The target was the lipoprotein with a Yx(FWY)xxD motif from Glycomyces.

Target sequence: MTRWIRHQRACAAAAAAFALLGAAACGDSDGGDSNSGYGTDPTTADSSESASPSEAPSAADTASLATATDDDHGEFLVDNDGFALYLFTTDTPDTPTCYDTCATAWPPLLTDTADVTAGGAVDAALIGTAERTDGTMQVTYNGWPLYYYTEDDEPGETEGQGVQSVWYLVAPNGDANTTDN

Starting minibinder: DRRERREDRKRRRRRRMSEEDREILEQLRRIIRELRRALERPNPSEGWREEIRRFLREVKILERRFERYGRNNRLIRQIIYFLRRYLERLLQ

All structures and binding outcomes described here were computed, not measured.

## Mutant 1: Pro44 to Phe

Pro44, in a binder loop, only grazed the target's Ala17. With Phe there, predicted binding was much weaker. The mutant could not be placed reliably on the target, perhaps because the loop, as it stood, could not accommodate a bulky ring in place of proline.

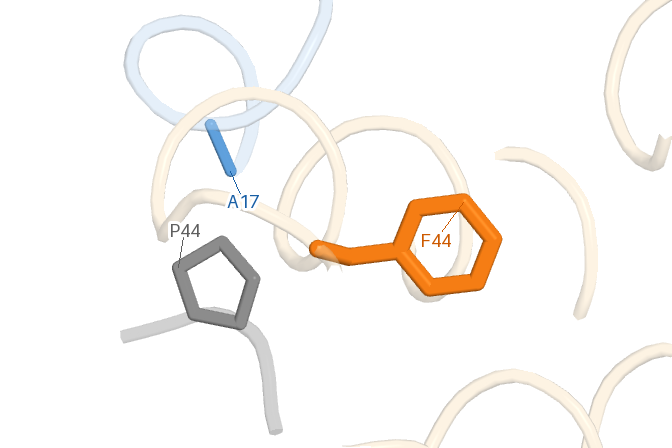
Binder Pro44 to Phe near target Ala17, with the old side chain gray, the new one orange and the target blue. These views use one predicted model apiece and draw its polar contacts as dashes; the text goes by what most predictions agree on, which may be fewer bonds.

## Mutant 2: Arg29 to Tyr

Arg29, on the binder's second helix, formed salt bridges with target Glu151 and Asp153. Tyr was predicted to weaken binding, and no dependable pose emerged. A neutral ring was probably a poor partner for this acidic loop.

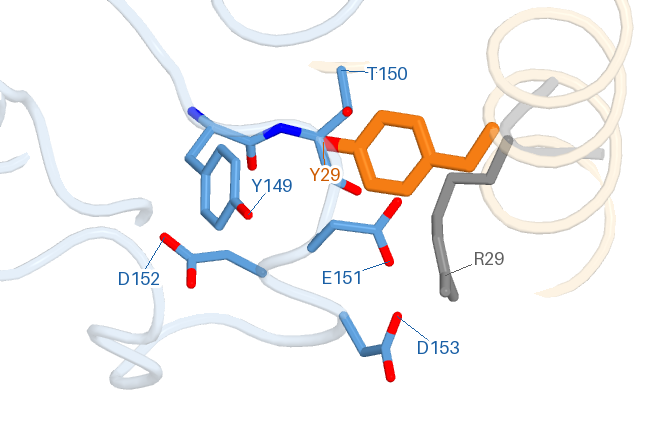
Binder Arg29 to Tyr beside target residues Tyr149 through Asp153.

## Mutant 3: Arg29 to Phe, Phe82 to Asn

This mutant replaced the same arginine along with Phe82, which lay on the binder's fourth helix against target Ala103 and Thr104. The pair was predicted to be severely damaging and left the docking uncertain. Losing both a charge and a hydrophobic contact could explain that, though their shares could not be separated.

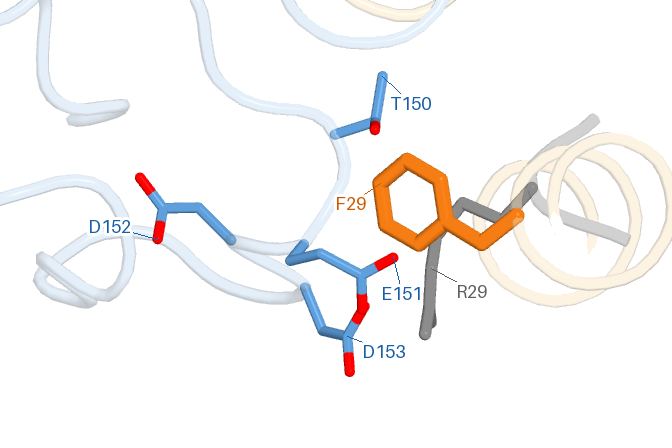
Binder Arg29 to Phe beside target Thr150, Glu151, Asp152 and Asp153.

## Mutant 4: Arg14 to Phe

Arg14, in the loop after the binder's first helix, had no lasting contact with the target. Phe was predicted to strengthen binding, and this mutant replaced the starting design as the template for further substitutions.

The ring settled against target Ala68, Gly82, Pro155 and Gly156, while the binder shifted and its Arg6 reached target Asp71. The small residues around the ring probably offered a shallow surface that an aromatic group could cover closely.

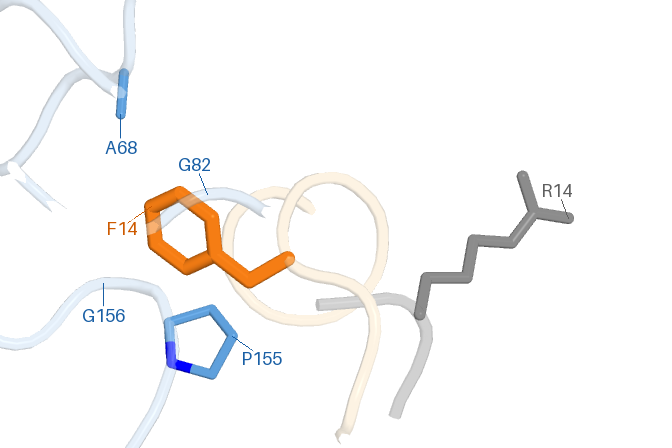
Binder Arg14 to Phe with target Ala68, Gly82, Pro155 and Gly156.

## Mutant 5: Gln78 to Leu

Gln78, on the binder's fourth helix, rested against target Leu110 and Tyr148 and hydrogen-bonded to the Leu110 backbone. Leu was predicted to be advantageous and was carried forward.

It kept both packing partners without the hydrogen bond. As the pose adjusted, binder Phe14 met target Asp81 and binder Phe82 met target Pro107, while binder Arg74 lost its backbone hydrogen bond with Asp81. A hydrophobic side chain apparently suited this patch well enough to outweigh the polar losses.

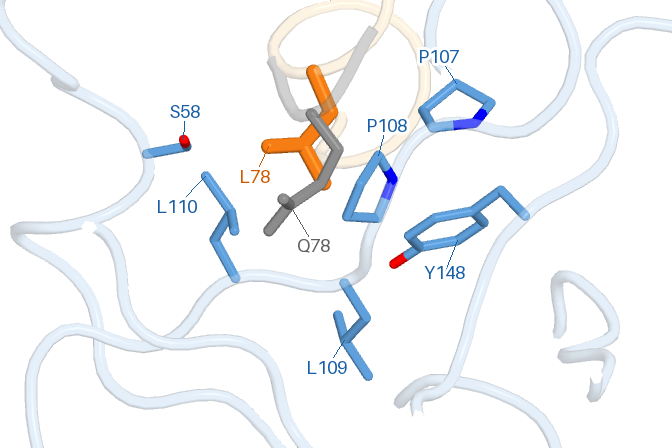
Binder Gln78 to Leu with target Pro107, Leu109, Leu110 and Tyr148.

## Mutant 6: Arg74 to Ile

In the template, Arg74 of the fourth helix hydrogen-bonded to the target backbone at Thr62 and Leu110 and leaned on target Ala63 and Tyr148. Predicted binding was far weaker with Ile, and no credible arrangement was found. A short, branched hydrocarbon cannot make those hydrogen bonds, which likely mattered.

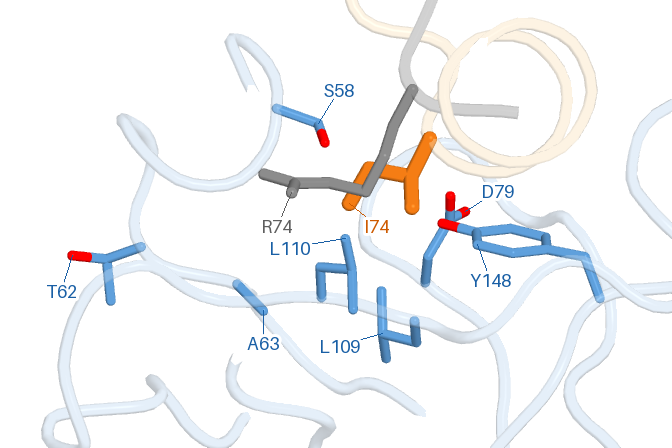
Binder Arg74 to Ile among target Thr62, Ala63, Leu110 and Tyr148.

## Mutant 7: Glu88 to Lys

Glu88, late in the binder's fourth helix, had no regular partner on the target. Reversing its charge was predicted to be damaging. Lys found no partner either, but binder Arg29 traded its salt bridge with target Glu151 for contacts with Asp153 and the Asp152 backbone. The cost may therefore have been indirect.

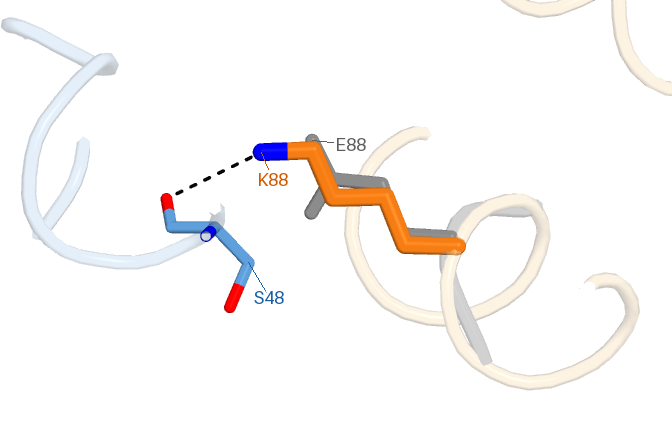
Binder Glu88 to Lys with target Ser48.

## Mutant 8: Arg6 to Lys, Phe82 to Tyr

Arg6, on the binder's first helix, formed a salt bridge with target Asp72, and binder Phe82 nestled among target Ala103, Pro107, Pro108 and Leu110. Together the substitutions were predicted to weaken binding greatly.

Tyr82 kept those neighbors and added a hydrogen bond to target Arg132, but Lys6 held no contact, the pose moved and binder Tyr81 left target Leu110. Either the lost salt bridge or the need to fit a hydroxyl could have been responsible.

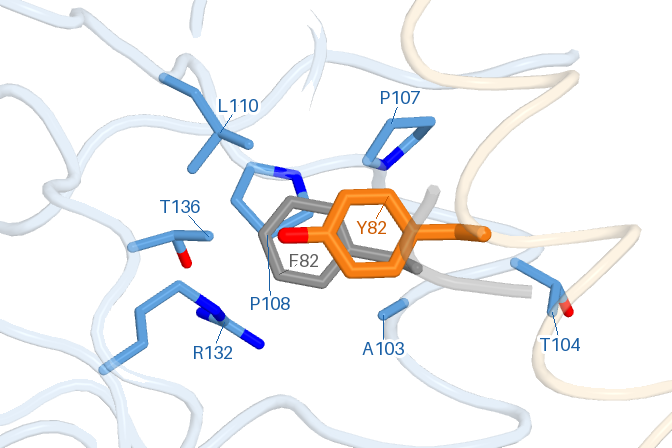
Binder Phe82 to Tyr with target Ala103, Pro107, Pro108, Leu110 and Arg132.

## Mutant 9: Glu26 to Arg, Leu75 to Lys

Glu26, on the binder's second helix, made no persistent contact, while Leu75, on the fourth, lay against target Phe83 and Tyr148. Predicted binding was stronger, and both substitutions entered the template.

Lys75 preserved the aromatic contacts and added hydrogen bonds to the target backbone at Tyr149 and Asp152. In the shifted pose, binder Met17, Leu25 and Ile32 met target Phe83, Asp153 and Thr150, respectively, while binder Arg74 left Tyr148. Lysine's hydrocarbon stem and polar tip seemed well matched to the site. Arg26 remained unengaged but may have complemented the target's negative charge, so neither substitution could take sole credit.

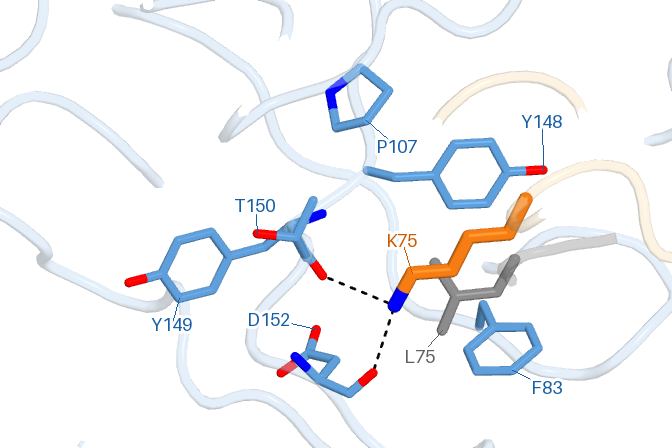
Binder Leu75 to Lys with target Phe83, Tyr148, Tyr149 and Asp152.

## Mutant 10: Pro44 to Phe

Binder Pro44 now rested on target Trp4. On this template, Phe was again predicted to be highly damaging, with no trustworthy pose. Losing the proline's contact with tryptophan may have contributed, but a disturbed loop would also account for mutant 1.

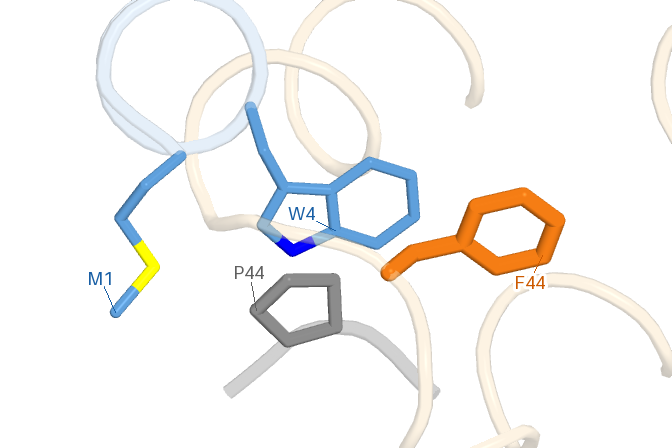
Binder Pro44 to Phe near target Met1 and Trp4.

## Mutant 11: Pro42 to Gly, Pro44 to Phe

Here the proline against target Trp4 was replaced together with its loop neighbor, binder Pro42, which had no stable target contact. The pair was predicted to be tolerated but offered no gain, so the template stayed.

The pose shifted, and neither new residue engaged the target. Flexible glycine may have let the loop accommodate Phe44, suggesting that loop geometry mattered more than the Trp4 contact.

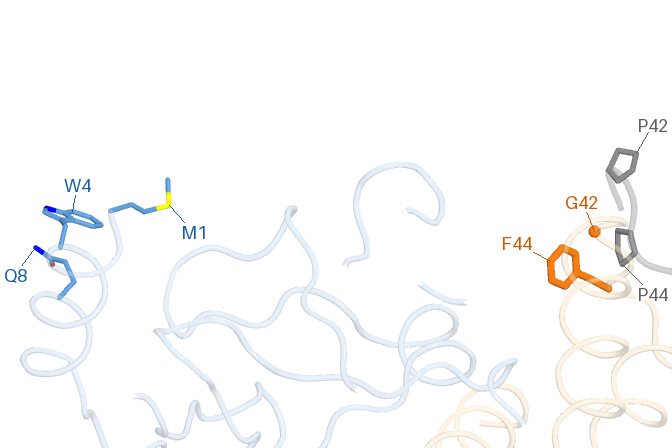
Binder Pro42 to Gly and Pro44 to Phe with target Met1, Trp4 and Gln8.

## Mutant 12: Glu50 to Arg

Glu50, on the binder's third helix, had no consistent target partner. Predicted binding was essentially unchanged with Arg, which was not kept. Arg50 also went unpaired, and a shift cost binder Lys10 its hydrogen bond to the target's Gly156 backbone, apparently without penalty.

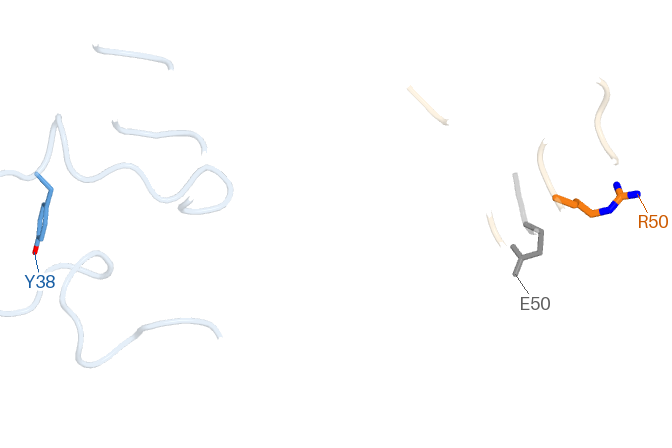
Binder Glu50 to Arg with target Tyr38.

## Mutant 13: Arg57 to Gln

Arg57, on the same binder helix, also lacked a settled contact. Gln was predicted to be tolerated but was not adopted. Although the pose moved, Gln57 stayed uninvolved, which probably explained the indifference.

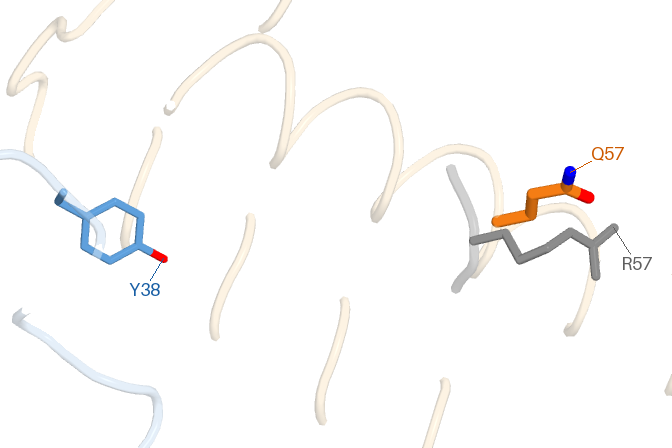
Binder Arg57 to Gln with target Tyr38.

## Mutant 14: Arg2 to Lys

Arg2, at the start of the binder's first helix, had no sustained hold on the target. Lys left predicted binding about the same, and the template was retained.

Lys2 stayed free as the pose changed. Binder Arg9 lost target Asp71, and binder Lys10 lost Asp70 and Gly156, while binder Trp48 and Arg84 picked up target Met1 and Pro53, respectively. These changes may have canceled out.

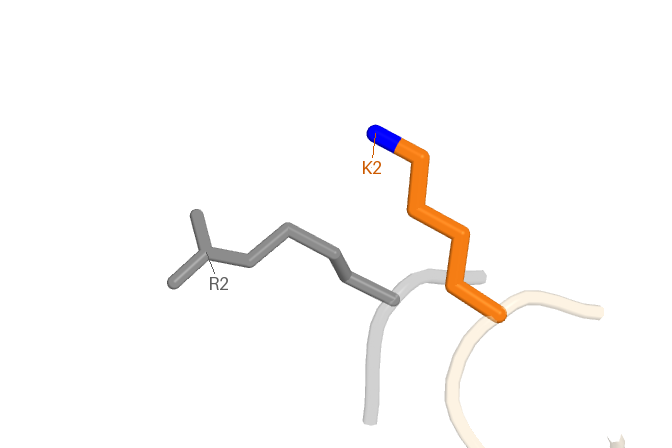
Binder Arg2 to Lys, with no target residue near enough to draw.

## Mutant 15: Arg12 to Gln, Pro44 to Phe

Arg12, on the binder's first helix, made no regular contact, whereas binder Pro44 touched target Trp4. Replacing both was predicted to weaken binding sharply and left the pose unresolved. Phe44 alone had done likewise, so Gln12 apparently offered none of the relief seen with Gly42.

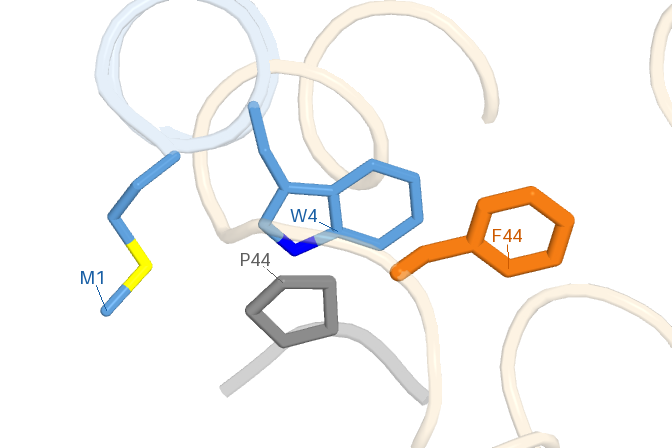
Binder Pro44 to Phe beside target Met1 and Trp4.

## The resulting design

The best design was mutant 9, carrying Arg14 to Phe, Glu26 to Arg, Leu75 to Lys and Gln78 to Leu. Its interface was modeled with confidence, and its predicted binding was far stronger than at the start.

Final sequence: DRRERREDRKRRRFRRMSEEDREILRQLRRIIRELRRALERPNPSEGWREEIRRFLREVKILERRFERYGRNNRKIRLIIYFLRRYLERLLQ

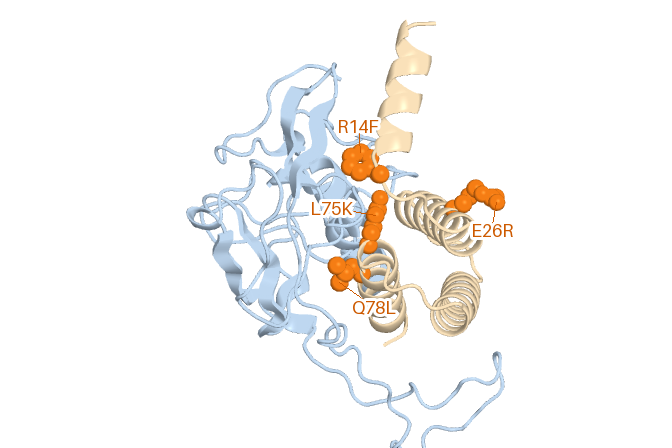
The whole final complex, with the target pale blue, the binder pale orange and the side chains that differ from the start as orange spheres.

## What this target wanted

The predictions favored hydrophobic packing along the binder's fourth helix, with Leu78 against target Leu109, Leu110 and Tyr148, and Phe82 against Ala103, Pro107, Pro108 and Leu110. They also favored an aromatic ring at binder position 14, over the target patch around Gly82 and Pro155. At binder positions 74 and 75, long basic side chains combined packing with hydrogen bonds to the target backbone, although Lys75 was only tested alongside Arg26.

Around these contacts, the favored design met acidic residues with positive charge. Binder Arg29 paired with target Glu151 and Asp153, binder Arg6, Arg9 and Lys10 with the target's Asp70 and Asp71 patch, and binder Arg85 and Arg89 with target Asp134 and Asp100.

The predictions disfavored an aromatic residue at binder position 29, Ile at 74, Lys at 88, and Phe at 44 unless Gly42 accompanied it. Both double mutants that replaced Phe82 also fared badly, while the substitutions at binder positions 2, 50 and 57 made little difference.